Antibody variants against a DUF6950 domain-containing protein

The antibody Fv considered here covers a patch of helix, strand and loop on a DUF6950 domain-containing protein from Aurantimonadaceae, where charged side chains lie among aromatic and aliphatic ones. All structures and binding effects are computed predictions, not experimental measurements.

Target sequence: MTRVTGWEKALVSVIERHAAMPFAWGKSDCGMLAADCVEAVLGEDLFGRYRGYSTELGAARKLKKGGFSTVEDVFSSAFEEVAPSLAQRGDVGVIERDGKIGAGVITSFGFACRGETSVRYEPITAVKRAFKVR

Starting design: VH: EVQLVQSGAEVKKPGSSVKVSCKASGGTFSDHGISWVRQAPGQGLEWMGVISPKEDVTNYAQKFQGRVTITADESTSTAYMELSSLRSEDTAVYYCARGLSVLVYGELGYWGQGTLVTVSS VL: NFMLTQPHSVSESPGKTVTISCTRSSGSIIYGSVQWYQQRPGSAPTTVIYENNKRPSGVPDRFSGSIDSSSNSASLTISGLKTEDEADYYCQSTDYSTRSAVFGGGTKLTVL

Co-folded model of the target and the binder:
Amino acid sequence: MTRVTGWEKALVSVIERHAAMPFAWGKSDCGMLAADCVEAVLGEDLFGRYRGYSTELGAARKLKKGGFSTVEDVFSSAFEEVAPSLAQRGDVGVIERDGKIGAGVITSFGFACRGETSVRYEPITAVKRAFKVR
Amino acid sequence: EVQLVQSGAEVKKPGSSVKVSCKASGGTFSDHGISWVRQAPGQGLEWMGVISPKEDVTNYAQKFQGRVTITADESTSTAYMELSSLRSEDTAVYYCARGLSVLVYGELGYWGQGTLVTVSS
Amino acid sequence: NFMLTQPHSVSESPGKTVTISCTRSSGSIIYGSVQWYQQRPGSAPTTVIYENNKRPSGVPDRFSGSIDSSSNSASLTISGLKTEDEADYYCQSTDYSTRSAVFGGGTKLTVL
Repeated sequence: MTRVTGWEKALVSVIERHAAMPFAWGKSDCGMLAADCVEAVLGEDLFGRYRGYSTELGAARKLKKGGFSTVEDVFSSAFEEVAPSLAQRGDVGVIERDGKIGAGVITSFGFACRGETSVRYEPITAVKRAFKVR
Repeated sequence: EVQLVQSGAEVKKPGSSVKVSCKASGGTFSDHGISWVRQAPGQGLEWMGVISPKEDVTNYAQKFQGRVTITADESTSTAYMELSSLRSEDTAVYYCARGLSVLVYGELGYWGQGTLVTVSS
Repeated sequence: NFMLTQPHSVSESPGKTVTISCTRSSGSIIYGSVQWYQQRPGSAPTTVIYENNKRPSGVPDRFSGSIDSSSNSASLTISGLKTEDEADYYCQSTDYSTRSAVFGGGTKLTVL
């Protein structure tokens, strides 16, 4: 797949929309942030089959129904893996904190991921795995 | 090689504004963040803000929010920093710096020569 | 918000090794990559270390950087000191919560 013209500003718009929202399963969580960013970058809702949940358990059921147990595996099935230090803006990745995997997107401000009240930014050195969005 | 060349020294009165330019040559401009950093006489380095021209995004240090405007003109490969409502404590050398990576702010790899701005009371 | 604290000055003889510390006041040092800048008198800063321990092209390998999470600090180590290493050295990290750069206060290195 090829990135759409103007994906840079589209990505910023998606991140700003999520930044204006509190955390909410199925609306603005780490998976939906990543899915919305991928849609902005590629112009296609590639992960649309994982939408339509409202709880943590519902999110896990969507992954299982899709044949995966982790967001990492979803990304790995769709995209080529890349070293985090070589990832580009608009690529997706995961961090691990307290044994939990959090999805996010590489941006000019760092690795954008879902926080409680807004989007949080982490250093690239905190990214566990990264994947080329293309 | 990337080179950053800044506009010349300025002498300003309190309450006025200054606009410093930073022209890049020898490499890509718009794919990287351009930061502005100042240094008062005998003092350390102080980050003012950054622009990402490709994304049309800026971010400013809280201390300068409302007084600083950073812009870029991709056609001339030039970034600008304008500081308004000048005070004597704004007397400093102002540096532009380009990031080493398009993905991480704050990694300042190429520095301009600096522009002395003097604000006399 | 956090501060980065450096010693005001350090000195050492040519040929010896010096280490300049950079201690983060709150939050872990690992939550932001650390850069080191060299500034000779009357000159613009130049980058000698980025991403904790990487050297830009042209920076000699006698410059090295490290992170110590137990002391919550970064260090710049300069071995085989030369008189041209006499300069001010600044550490810097990123406050990702405010998307801003934070500089240490600077360390004057004297080579005698």

Numbering is sequential along each chain. Binder residues are marked VH or VL, and unmarked residues belong to the target. Each step is compared with the working design, the best up to that point.

Do VH V104T and VL Y96E hurt binding? Yes, predicted binding suffers. VL Tyr96 rests against Phe109, Gly110, Glu122 and Pro123, whereas glutamate only grazes Tyr121. Losing the ring and bringing negative charge near Glu122 is the likely cost, since VH position 104 just brushes Ser108 either way.

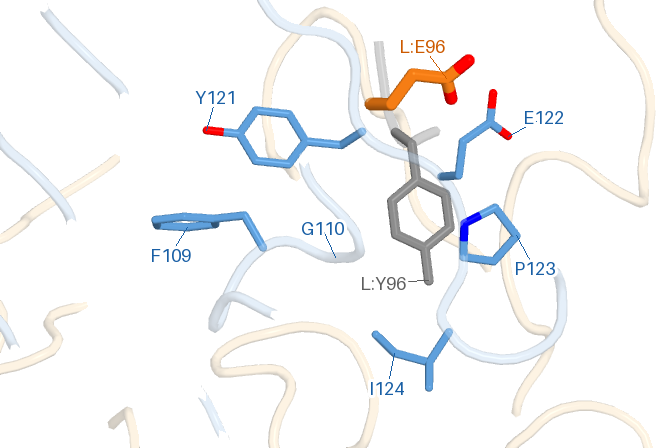
VL Y96E is shown with Phe109, Glu122 and Pro123, with the old side chain gray, the new one orange and target residues blue. Dashes in these pictures mark polar contacts in a single prediction; a bond that most other predictions lack is treated as absent in the text.

Do VH E55T and VL Y31I compromise recognition? No, predicted recognition is about the same, and the starting design stays. VH Glu55 gives up a salt bridge with Arg89 and a hydrogen bond to Ser108. However, the antibody now sits differently, with VL Ile31 against Ala19 and Val119, so this says little about threonine in the original arrangement.

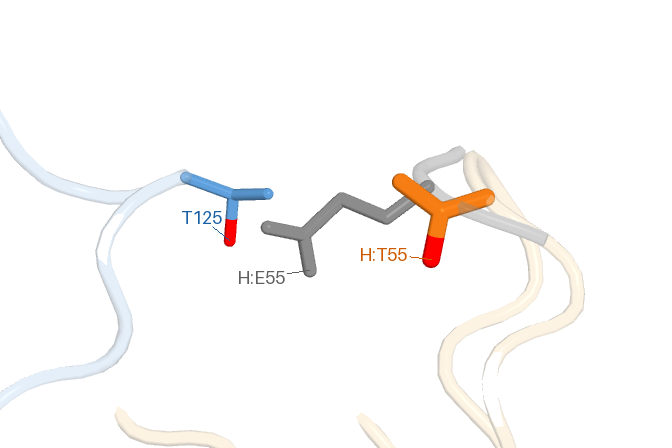
VH E55T is shown with Thr125, the old binder laid onto the new pose.

Is the variant with VH S52N and E55Y going to bind worse? Yes, far worse in the prediction. It has no reliable placement on the target, so its contacts are unknown. Tyrosine cannot reproduce the salt bridge to Arg89, and two enlarged side chains may crowd that area.

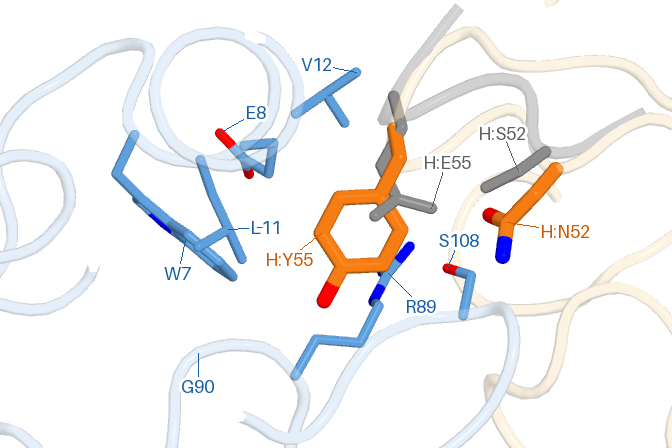
VH E55Y and S52N are laid onto the earlier pose, with Val12, Arg89 and Ser108.

What is the verdict on VH E55Q and Y105M: tighter, looser or the same? Much looser, as computed, with no dependable bound structure. Glutamine removes the charge facing Arg89, and methionine replaces a ring lying against Phe109. Their effects cannot be separated here.

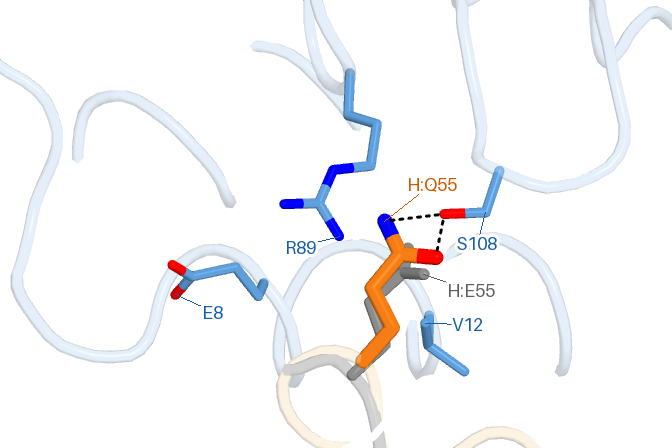
VH E55Q is shown with Glu8, Val12, Arg89 and Ser108.

Before VH V57A and Y105V go on an order sheet, do they hurt binding? No, they are predicted to help greatly, and this becomes the working design. VH Val105 still meets Phe109, though the backbone hydrogen bond from this position to Ser108 goes. VH Ala57 lets go of Val12 and Phe109, and VH Glu55 loses its salt bridge. In exchange, the VH Asp31 backbone bonds to Arg89, VH Val102 leans on Arg89, and VH Leu103 reaches Phe109. Smaller side chains may let the loops settle better, but neither replacement can take sole credit.

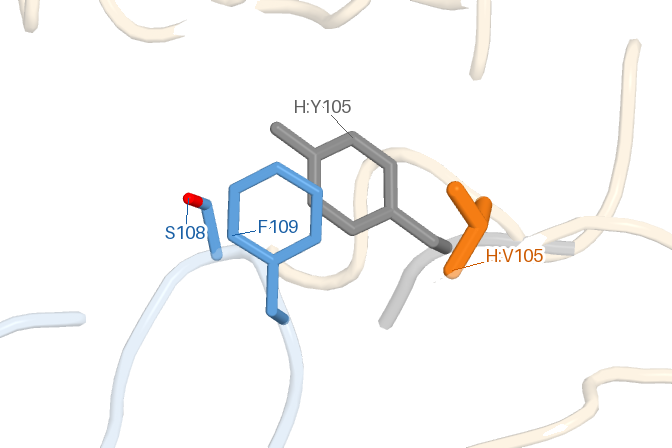
VH Y105V is shown with Ser108 and Phe109.

Do VH K54A and VL R99M compromise recognition? Yes, predicted recognition is badly compromised, and no clear binding position emerges. VH Lys54 lies against Glu8 in the working design, and VL Arg99 against Phe109 and Tyr121. Both replacements remove positive charge, which can suit acidic side chains and aromatic faces alike.

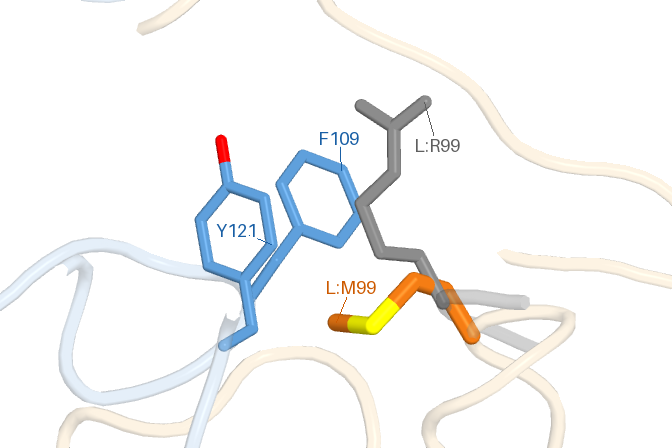
VL R99M is shown with Phe109 and Tyr121.

Will the variant with VH D56S and VL R99S bind worse? Yes, it is expected to bind far worse, and its placement is uncertain. VH Asp56 only skims Lys9 in the working design, so suspicion falls on the loss of VL Arg99 from the two target rings.

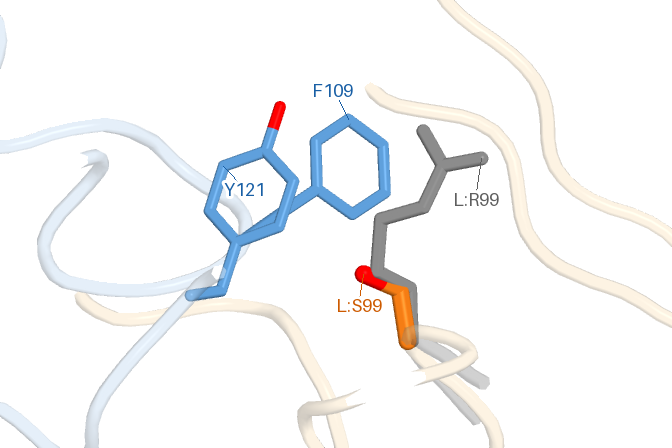
VL R99S is shown with Phe109 and Tyr121.

Is binding tighter, looser or the same with VH K54G and VL Y96M? Far looser, by prediction. Glycine keeps only a glancing contact with Glu8, while methionine holds Tyr121, Glu122 and Pro123 but loses Gly110. Arg89 regains its salt bridge and bonds to VH Ser52, yet loses its bonds to the VH backbone. A more flexible loop and a missing ring could both contribute.

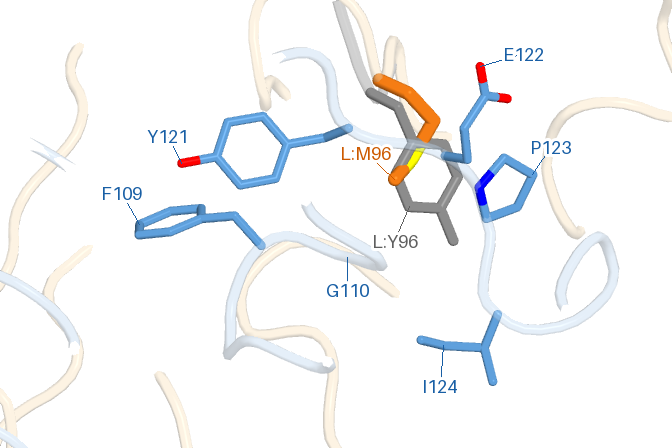
VL Y96M is shown with Gly110, Tyr121, Glu122 and Pro123.

Would VH E107A and VL I30G hurt binding? No, they help in the model, and both join the working design. VH position 107 has no lasting target contact before or after, and VL position 30 loses only a faint touch on Thr125. Elsewhere, VH Glu55 recovers its salt bridge with Arg89 as VH Val102 loses its backbone bond there. The benefit is probably indirect.

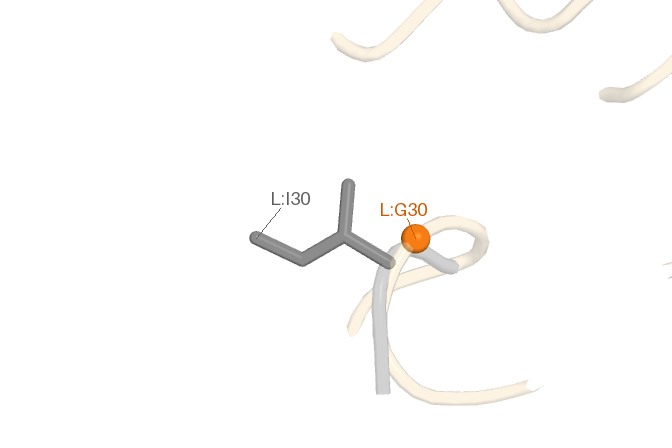
VL I30G is shown, with no target residue near enough to draw.

Is recognition compromised by VH N59V and V102G? Yes, modelled recognition declines. VH position 59 contacts Phe109 with either side chain, but VH Val50 loses its hold on that ring. Glycine also gives up the contact of VH Val102 with Arg89 and may loosen CDR-H3.

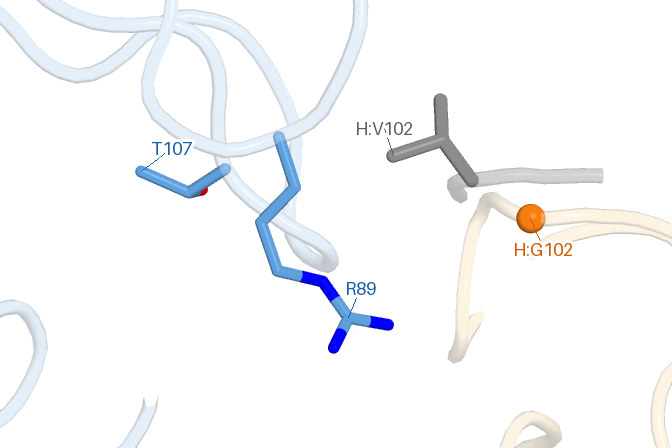
VH V102G is shown with Arg89 and Thr107.

Is the variant with VH S52G and K54I going to bind worse? Yes, worse as computed. Isoleucine still touches Glu8 but cannot complement its charge. Glycine drops the serine's light contacts with Arg89 and Ser108, and VH Glu55 fits less closely against Arg89. Either replacement could be responsible.

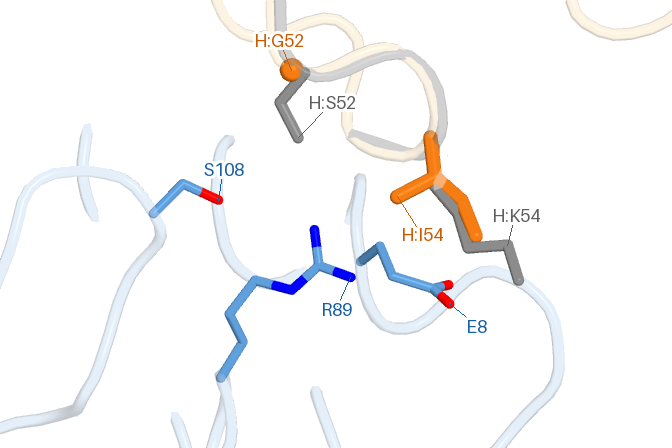
VH K54I and S52G are shown with Glu8, Arg89 and Ser108.

What is the verdict on VH V104I and VL Y31F: tighter, looser or the same? Predicted binding is much looser. VH Ile104 keeps the valine's backbone bond to Ser108 and its contacts with Ser108 and Phe109. VL Phe31, lacking a hydroxyl, loses the hydrogen bond to Glu122 and most contact with Pro123, which makes it the likelier cause.

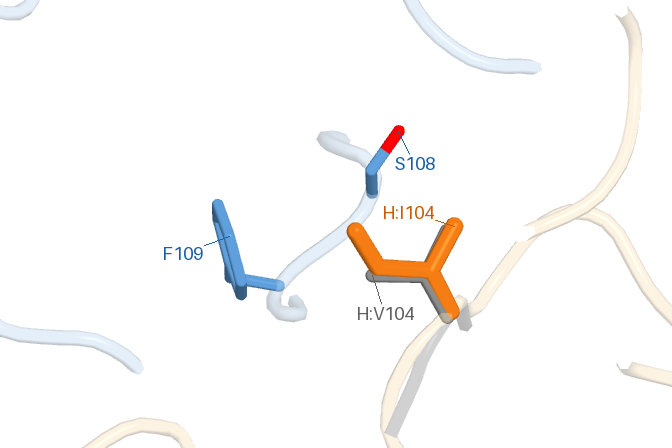
VH V104I is shown with Ser108 and Phe109.

Before VH S52F and VL Y96F are ordered, do they hurt binding? No, predicted binding improves, and both enter the working design. VH Phe52 lies against Ser108 and Phe109, where serine hardly reached the target. VL Phe96 keeps Tyr121, Glu122 and Pro123, suggesting that this hydroxyl is dispensable. VH Leu103 shifts from Phe109 to Arg89 and Ile106, and VH Val104 loses some packing. The added ring plausibly supplies the gain, though it is not tested alone.

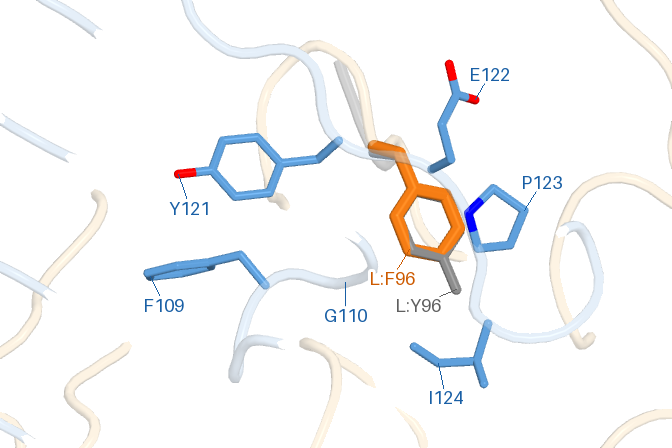
VL Y96F is shown with Tyr121, Glu122 and Pro123.

Do VH F52Q and VL F96M compromise recognition? Yes, severely, according to the prediction. Glutamine leaves Phe109 and only brushes Arg89 and Ser108, while VH Leu103 slips from Arg89 and Ile106. Methionine reaches the same residues as VL Phe96, although a flexible chain may cover them less well than a flat ring.

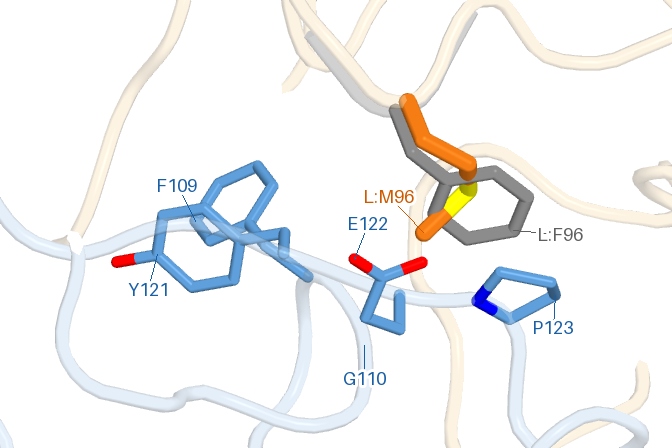
VL F96M is shown with Tyr121, Glu122 and Pro123.

Will the variant with VH E55K and V102Q bind worse? Yes, far worse in the model. Lysine keeps contact with Glu8, Val12 and Ser108, but puts positive charge beside Arg89 in place of a salt bridge. That repulsion probably outweighs the new hydrogen bonds from VH Gln102 to Arg89 and Ser108.

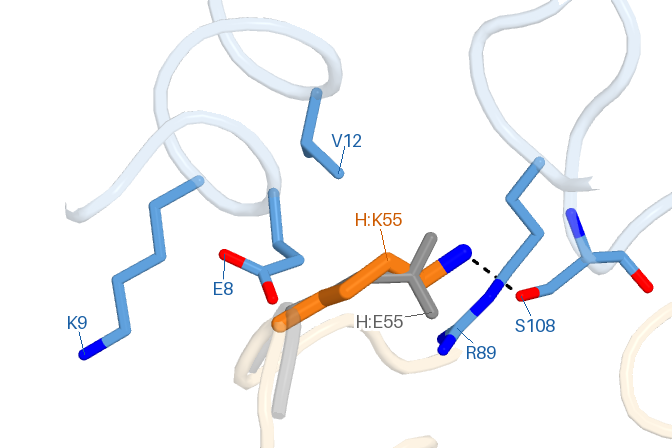
VH E55K is shown with Glu8, Val12, Arg89 and Ser108.

Do VL Y31G and R99G make binding tighter, looser or the same? Far looser, as predicted, with no trustworthy bound arrangement. The glycines remove side chains that engage Glu122, Pro123, Phe109 and Tyr121, presumably stripping away much of the VL grip.

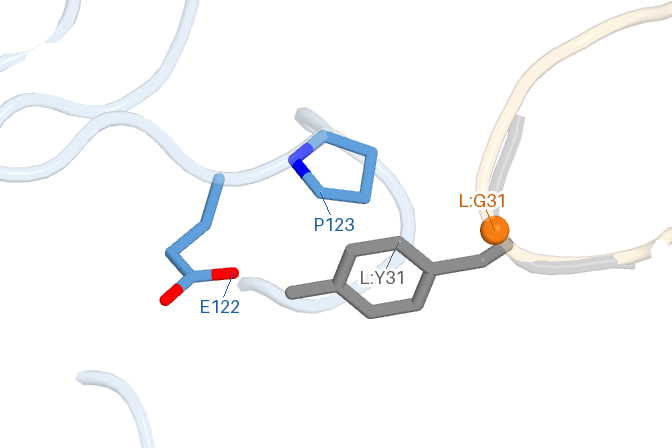
VL Y31G is laid onto the earlier pose, with Glu122 and Pro123.

The best design of the series carries VH S52F, V57A, Y105V and E107A with VL I30G and Y96F. It is predicted to bind far better than the start, and its interface is modelled with confidence.

Final design: VH: EVQLVQSGAEVKKPGSSVKVSCKASGGTFSDHGISWVRQAPGQGLEWMGVIFPKEDATNYAQKFQGRVTITADESTSTAYMELSSLRSEDTAVYYCARGLSVLVVGALGYWGQGTLVTVSS VL: NFMLTQPHSVSESPGKTVTISCTRSSGSIGYGSVQWYQQRPGSAPTTVIYENNKRPSGVPDRFSGSIDSSSNSASLTISGLKTEDEADYYCQSTDFSTRSAVFGGGTKLTVL

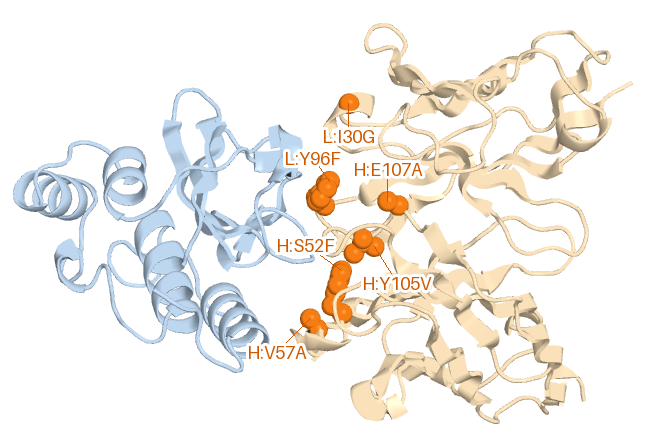
The final complex is shown with the target pale blue, the binder pale orange and side chains that differ from the start as orange spheres.

The predictions favor a largely nonpolar collar around Phe109, formed by VH Val50, Phe52 and Val105 together with VH Asn59 and VL Arg99. Beside it, they favor matched charges: VH Glu55 against Arg89 and VH Lys54 against Glu8. Aliphatic VH Leu103 covers Arg89 and Ile106, while the backbones of VH Asp31 and Val104 bond to Arg89 and Ser108, respectively. Along Tyr121 to Pro123, the preferred partners are an aromatic ring at VL 96, arginine at VL 99 and tyrosine, with its hydroxyl, at VL 31. Smaller residues do well at VH 57, 105 and 107 and at VL 30.

In this binding orientation, the predictions argue against removing or reversing the charge at VH 55, neutralizing VH 54 or VL 99, and giving up the rings at VH 52 or VL 96. Because every replacement comes paired with another, each preference for a single position remains an inference.